Interviewer: How does a small protein grip a helical surface where alanines, valines and tyrosines lie among charged side chains? That is the problem posed by this acyltransferase from Cyanobacteriota.

The target: MLELLRHQIRCPGLPLAVYREVAAHLRQVPGVDVGLVSQTAASFDYHQSQVGGLWIQYADASDALSRERVNQILAYYQNRYGAWEAETSQEMP

The starting 65-residue minibinder: SILKFLKEAIAILEKMEKEGGSEEEYEKVYDAVVDAFEKQPGIDILNEELFEAFHKATEIYEKLQ

A model of the two together, with the target as the first chain:
């Protein structure tokens, strides 16, 4: 049983510094780990130093308090920058 | 406290915004903010004052870029 509970989200146009800020807050939530998602383009980010989003991992998928707290944190930034988009590409063709 | 540290960082960044500062200097200050926050155990994760302070530092840093 692997930890397959990583959720990837992104906010279009969000600056790198804001992603770092969000990640710092999310790491304070008990049972939550988070990191920045690099651009998956295998190459050429010289023109833009871009982060493709965040991944979020819950130690206990049944922990509703951790998920609620994460959602509260994300809502703060959503009100300022726009909606978080879930990465749905886990259904690869 | 982390809040005191954040407010000191904001003051430094605000001074650089008004008087000018090198990219190296304000990048170092902001990196220290993020690092200090991540290393401070027991932070109240629902403390709105911390959200506002951290985000203020980020806004100034982004403006200085």

Designer: The binder meets it with its second and third helices and the loop between them. All structures and outcomes here are computed, with no measured affinity behind them. Mutated residues are always the binder's, and the partners they touch are the target's.

Interviewer: The first trial puts valine in place of both Ile43 and Ile45, and methionine in place of Phe51. What happens?

Designer: Both loop isoleucines touch Gln28, Ile45 also reaching Val29 and Arg69, while Phe51 meets His25, Ile73, Tyr76 and Tyr77. Predicted affinity is essentially unchanged, so the start remains the current lead. Both valines keep Gln28 and Met51 keeps His25 and Tyr76, which apparently suffices.

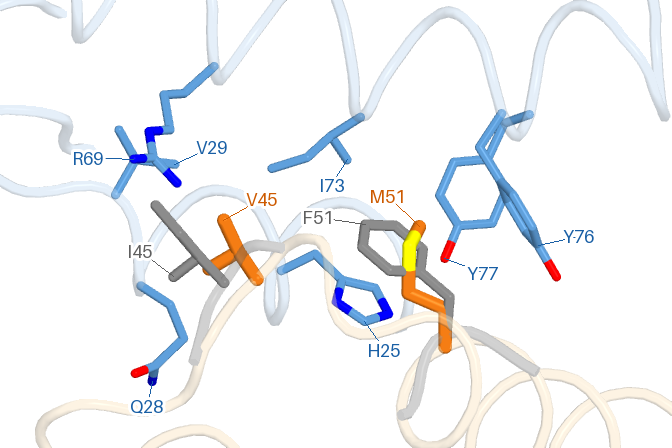
Methionine in place of Phe51 and valine in place of Ile45 near target His25 and Gln28, with old side chains gray, new ones orange and target residues blue. Only one of the repeated predictions is pictured each time, with dashes for its possible hydrogen bonds; only those that persist from model to model count as bonds in the text.

Interviewer: Alanine in place of Glu38, serine in place of Ile43, tryptophan in place of Phe54?

Designer: Glu38 pairs with Arg27, Ile43 touches Gln28, and Phe54 covers Glu21, Ala24 and His25. Predicted affinity decreases sharply, and no reliable complex emerges. A lost salt bridge or an oversized ring could be responsible.

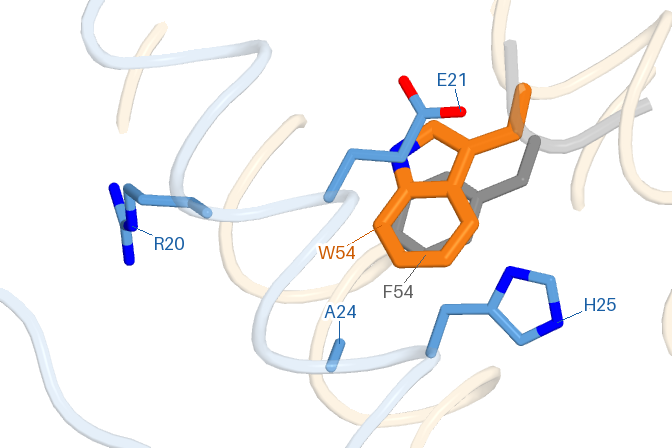
Tryptophan in place of Phe54, by target Glu21, Ala24 and His25.

Interviewer: Valine in place of Ile45, asparagine in place of Phe51, arginine in place of Glu62?

Designer: The originals touch Gln28, the Tyr76 patch and Pro15, respectively. This variant underperforms in silico. Val45 meets Gln28 and Ile73, and Arg62 keeps Pro15, but Asn51 only hydrogen-bonds to His25, probably a poor trade for nonpolar packing.

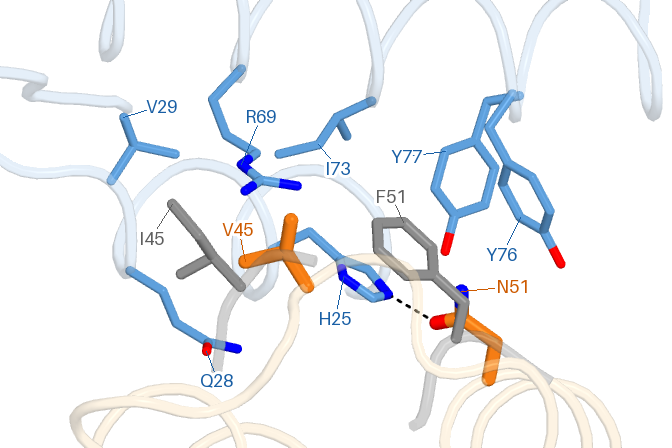
Valine in place of Ile45 and asparagine in place of Phe51, by target His25 and Ile73.

Interviewer: Serine in place of both Phe37 and Tyr61, with arginine in place of Glu52?

Designer: Phe37 lies against Ala24, His25 and Gln28, Tyr61 rests on Ala17, and Glu52 grazes Tyr76. The result is far inferior by the score, its placement uncertain. Removing two rings plausibly leaves gaps.

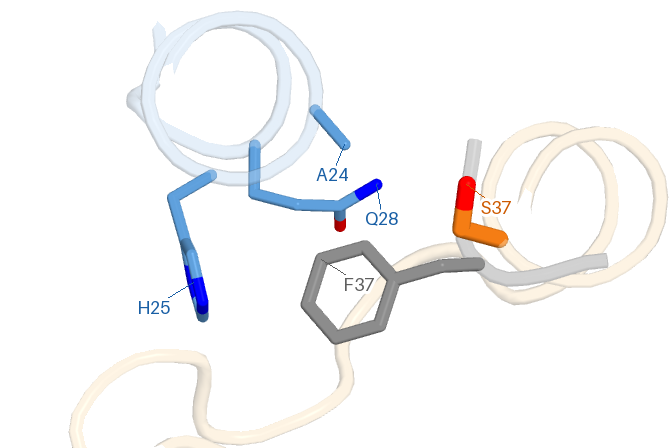
Serine in place of Phe37, laid onto the earlier pose beside target Ala24, His25 and Gln28.

Interviewer: Tyrosine in place of Phe51, glutamate in place of His55, methionine in place of Tyr61?

Designer: Phe51 meets the Tyr76 patch, His55 hydrogen-bonds to Glu21 and Tyr81, and Tyr61 touches Ala17. The set is computed to be strongly unfavorable. With no dependable structure, repulsion between Glu55 and target Glu21 is only a suspicion.

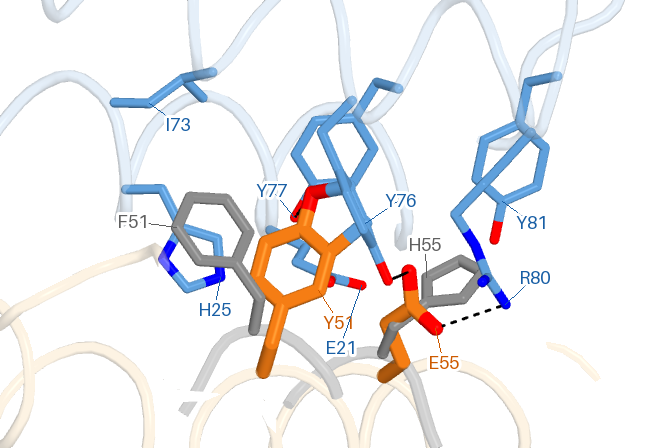
Glutamate in place of His55 and tyrosine in place of Phe51, by target Glu21 and Tyr76.

Interviewer: Tryptophan in place of Tyr30, methionine in place of Ile45, serine in place of Phe51?

Designer: Tyr30 hydrogen-bonds to the Ala17 backbone, Ile45 touches Val29, and Phe51 covers Ile73. This is a much poorer predicted binder, without a settled position. Serine may be too small and polar to replace that ring.

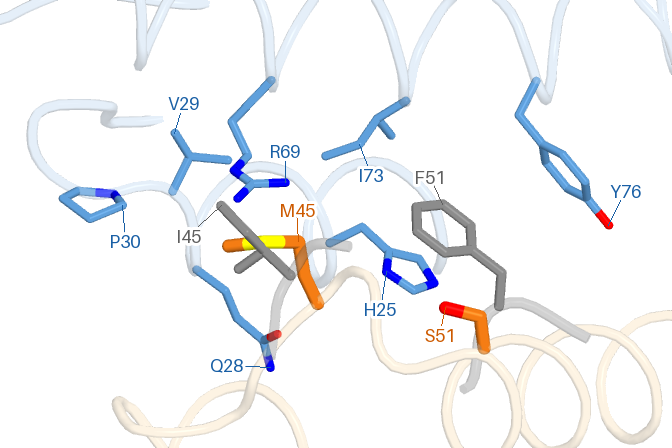
Methionine in place of Ile45 and serine in place of Phe51, by target Val29 and Ile73.

Interviewer: Arginine in place of Phe37, leucine in place of Phe54, aspartate in place of Glu62?

Designer: Both rings contact Ala24 and His25, and Glu62 touches Pro15. Predicted affinity decreases. Arg37 keeps its partners and hydrogen-bonds to His25, but Leu54 loses Ala24 and Asp62 merely brushes Pro15 and Ala17, suggesting insufficient reach.

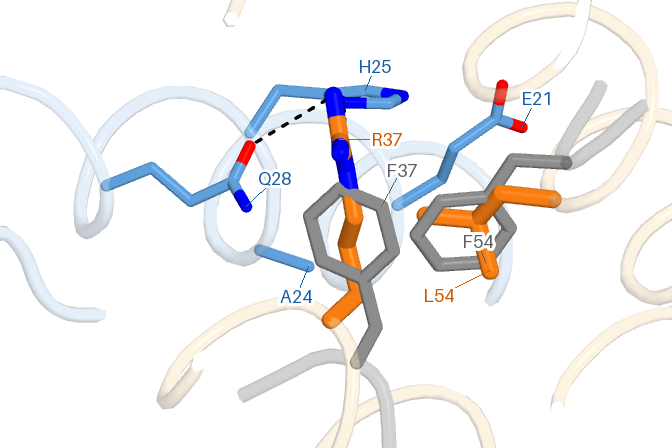
Arginine in place of Phe37 and leucine in place of Phe54, by target Ala24 and His25.

Interviewer: Tyrosine in place of both Val34 and Phe37, plus valine in place of Thr58?

Designer: Val34 touches Arg20, Phe37 covers Ala24, and Thr58 hydrogen-bonds to Glu21. The variant underperforms badly in silico and cannot be placed reliably. Valine lacks threonine's hydroxyl, and Tyr34 may crowd the interface.

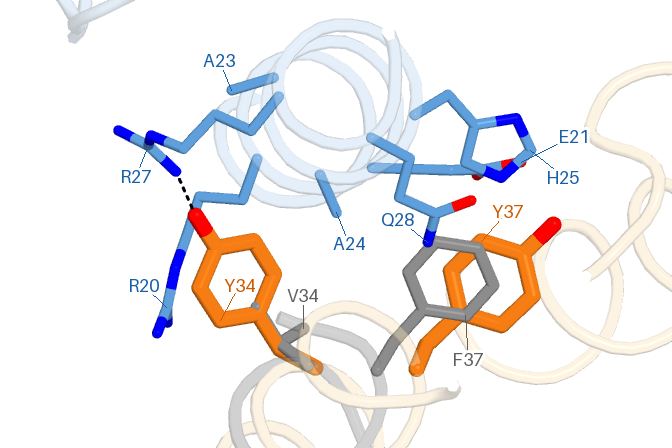
Tyrosine in place of Phe37 and Val34, by target Arg20 and Ala24.

Interviewer: Aspartate in place of Leu46, asparagine in place of His55, valine in place of Thr58?

Designer: Leu46 leans on Arg69, and the other two hydrogen-bond to Glu21. Predicted affinity decreases steeply. The geometry is unresolved, but disturbing both partners of that carboxylate is a likely cost.

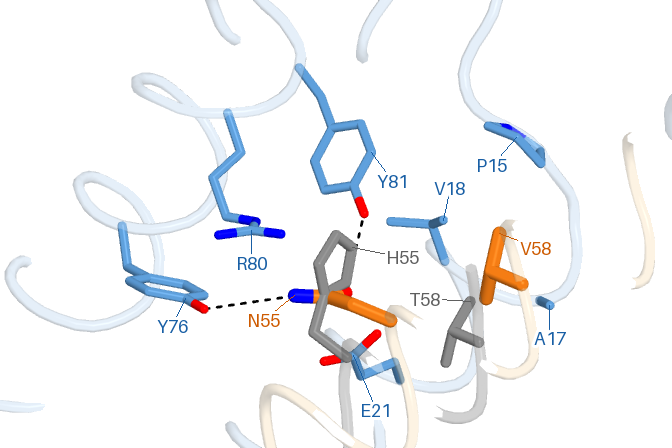
Asparagine in place of His55 and valine in place of Thr58, around target Glu21.

Interviewer: Arginine in place of Glu38, valine in place of Phe51, glutamine in place of Glu52?

Designer: Glu38 pairs with Arg27, and Phe51 presses on Tyr76, which Glu52 only skims. By the score this is far inferior, with no trustworthy arrangement. Arg38 may repel target Arg27, and valine may underfill position 51.

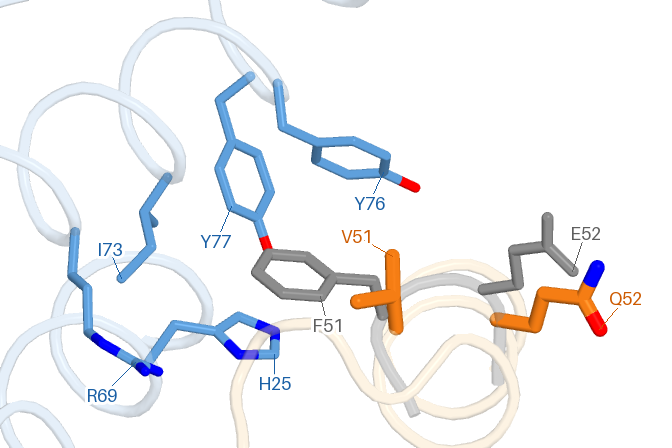
Valine in place of Phe51 and glutamine in place of Glu52, by target His25 and Tyr76.

Interviewer: Arginine in place of Tyr30, asparagine in place of Gln40, methionine in place of Phe54?

Designer: Tyr30 bonds to Ala17, Gln40 grazes Gln28, and Phe54 covers Ala24. These mutations give a far poorer predicted binder. Its docking is uncertain, perhaps because two aromatic supports disappear.

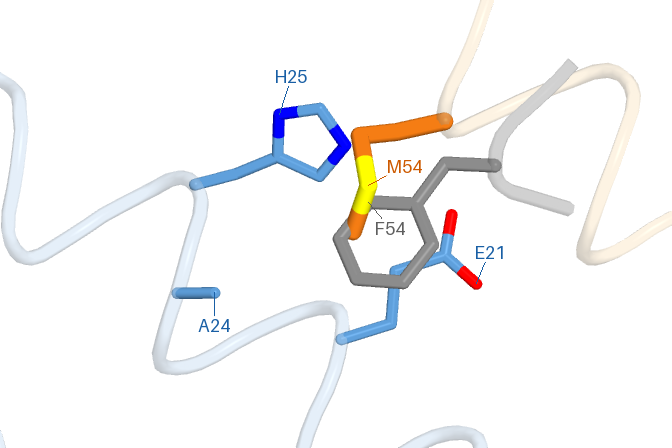
Methionine in place of Phe54, by target Glu21, Ala24 and His25.

Interviewer: Tyrosine in place of Phe37, glutamate in place of Leu46, histidine in place of Glu59?

Designer: Phe37 contacts Ala24, His25 and Gln28, Leu46 touches Arg69, and Glu59 has no steady partner. The combination is computed to be unfavorable. Tyr37 hydrogen-bonds to His25 but leaves Ala24, and neither Glu46 nor His59 engages the target, so lost packing probably dominates.

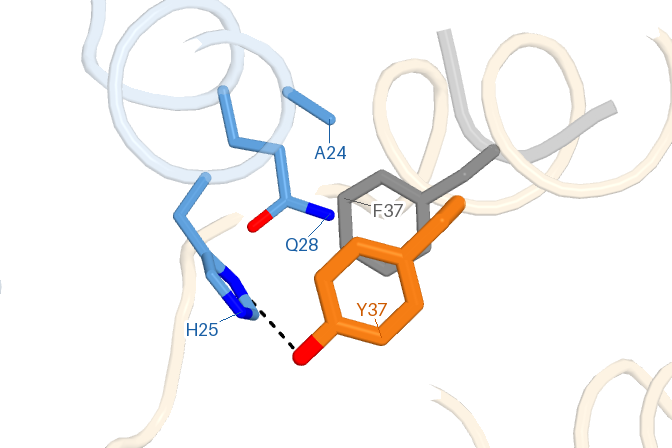
Tyrosine in place of Phe37, by target Ala24, His25 and Gln28.

Interviewer: Arginine in place of Lys4, with methionine in place of both Phe51 and Glu62?

Designer: Lys4 makes no lasting contact, Phe51 covers the Tyr76 patch, and Glu62 touches only Pro15. Predicted affinity increases greatly, and all three enter the current lead. Arg4 stays unengaged, Met51 holds His25 and Tyr76, and Met62 spans Pro15, Ala17 and Val18. Binder Glu38 and Gln40 gain backbone hydrogen bonds with Gln28. Covering that nonpolar patch with Met62 is the likeliest benefit, though no variant isolates it.

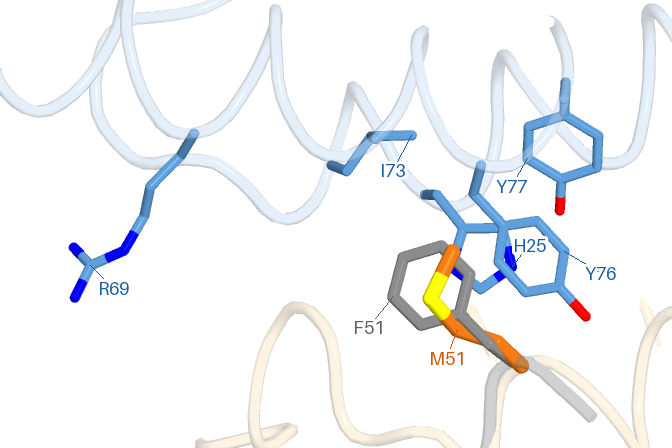
Methionine in place of Phe51, by target His25, Ile73 and Tyr76.

Interviewer: Leucine in place of Val34, serine in place of Asp44, proline in place of Ile45?

Designer: Val34 now just brushes Arg20, Asp44 has no regular partner, and Ile45 meets Gln28, Val29 and Arg69. This underperforms the current lead in silico. Leu34 reaches Arg20 and Ala24, and Pro45 moves to Tyr76. Both recently gained bonds to target Gln28 vanish, suggesting a displaced loop.

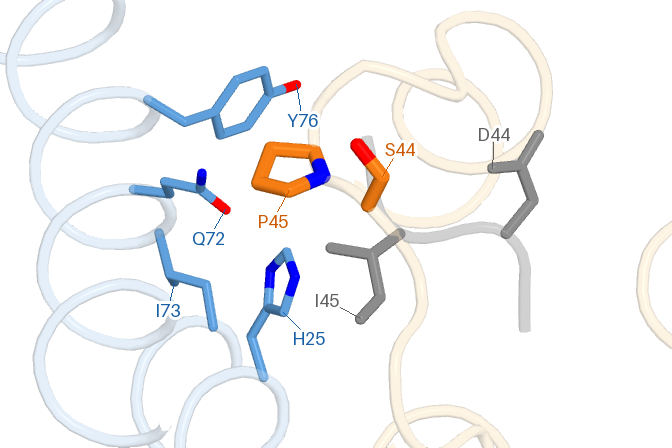
Proline in place of Ile45 and serine in place of Asp44 near target Ile73 and Tyr76, with the old binder laid onto the new pose.

Interviewer: Glutamate in place of Asp31, serine in place of Met51, arginine in place of Met62?

Designer: Asp31 forms a salt bridge with Arg20, and the methionines cover the Tyr76 and Pro15 patches. The variant is far inferior by the score. Glu31 and Ser51 scarcely reach the target, and Arg62 retains only Pro15. Weakening three contact sites at once probably explains it.

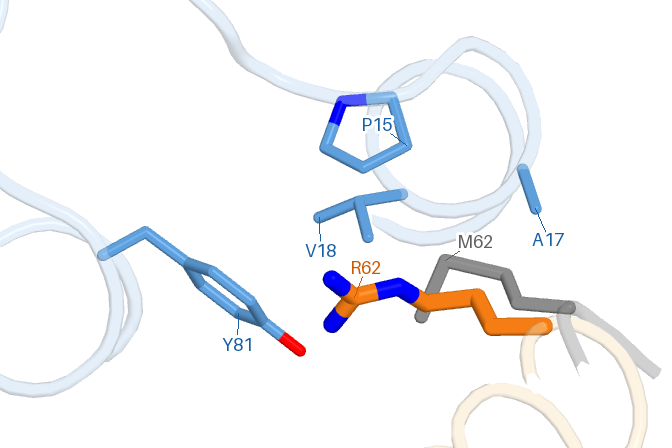
Arginine in place of Met62, by target Pro15, Ala17 and Val18.

Interviewer: Tyrosine in place of Phe37, threonine in place of Ile45, leucine in place of Thr58?

Designer: The first two touch Gln28, while Thr58 sits on Ala17 and Val18 and bonds to Glu21. Predicted affinity decreases greatly, leaving no credible pose. Leucine cannot make that bond and may be too bulky.

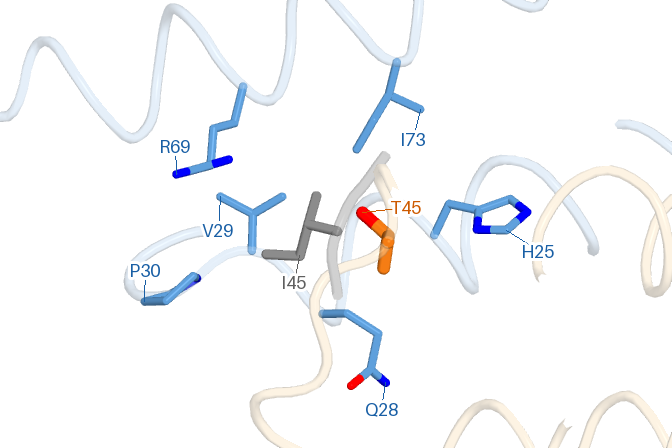
Threonine in place of Ile45, by target Gln28, Val29 and Arg69.

Interviewer: Threonine in place of Gln40, valine in place of Ile43, proline in place of Ile45?

Designer: All three contact Gln28, Ile45 also Val29 and Arg69. This outperforms the current lead in silico and replaces it. Thr40 and Val43 preserve their contacts, while Pro45 nestles against His25, Gln28 and Ile73, with a backbone hydrogen bond to His25. Proline may brace the loop, but its earlier showing suggests that the accompanying mutations matter.

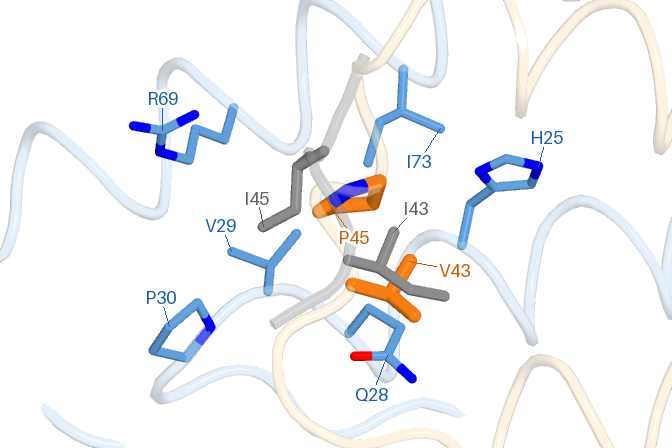
Proline in place of Ile45 and valine in place of Ile43, by target His25, Gln28 and Ile73.

Interviewer: Leucine in place of both Tyr30 and Phe54, with glutamate in place of Asp31?

Designer: Tyr30 bonds to the Ala17 backbone, Phe54 covers Glu21, Ala24 and His25, and Asp31 pairs with Arg20. A much poorer predicted binder results. Glu31 keeps the salt bridge, but Leu30 loses contact and Leu54 misses Ala24, pointing to the missing rings.

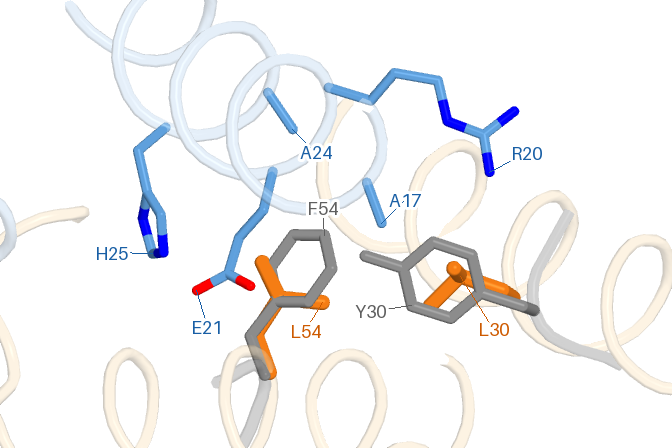
Leucine in place of Phe54 and Tyr30, by target Ala17 and Ala24.

Interviewer: Which design is best overall?

Designer: The one carrying Arg4, Thr40, Val43, Pro45, Met51 and Met62. It is far superior to the start by the score, with a confidently predicted interface.

Its sequence: SILRFLKEAIAILEKMEKEGGSEEEYEKVYDAVVDAFEKTPGVDPLNEELMEAFHKATEIYMKLQ

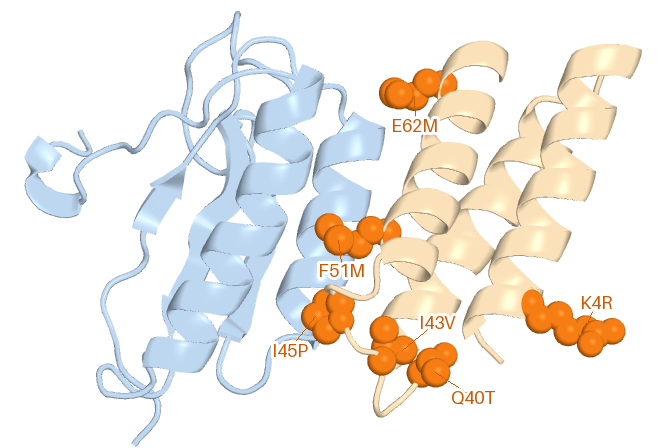
The whole final complex, target pale blue and binder pale orange, with side chains that differ from the start as orange spheres.

Interviewer: What does this target want from a binder?

Designer: Mutations came in groups, so individual preferences are inferred. The predictions favor phenylalanines at binder positions 37 and 54 over target Ala24 and His25, methionine or phenylalanine at 51, and methionine at 62 over target Pro15, Ala17 and Val18. Around that packing they favor matched polar groups: binder His55 and Thr58 for target Glu21, binder Tyr30 for the target's Ala17 backbone, and acids at 31 and 38 for target Arg20 and Arg27. The loop does best hugging target Gln28, with binder Pro45 supported by Thr40, Val43 and Leu46. They disfavor small polar residues at 51, replacing the rings at 30, 37 and 54, and like charges facing each other.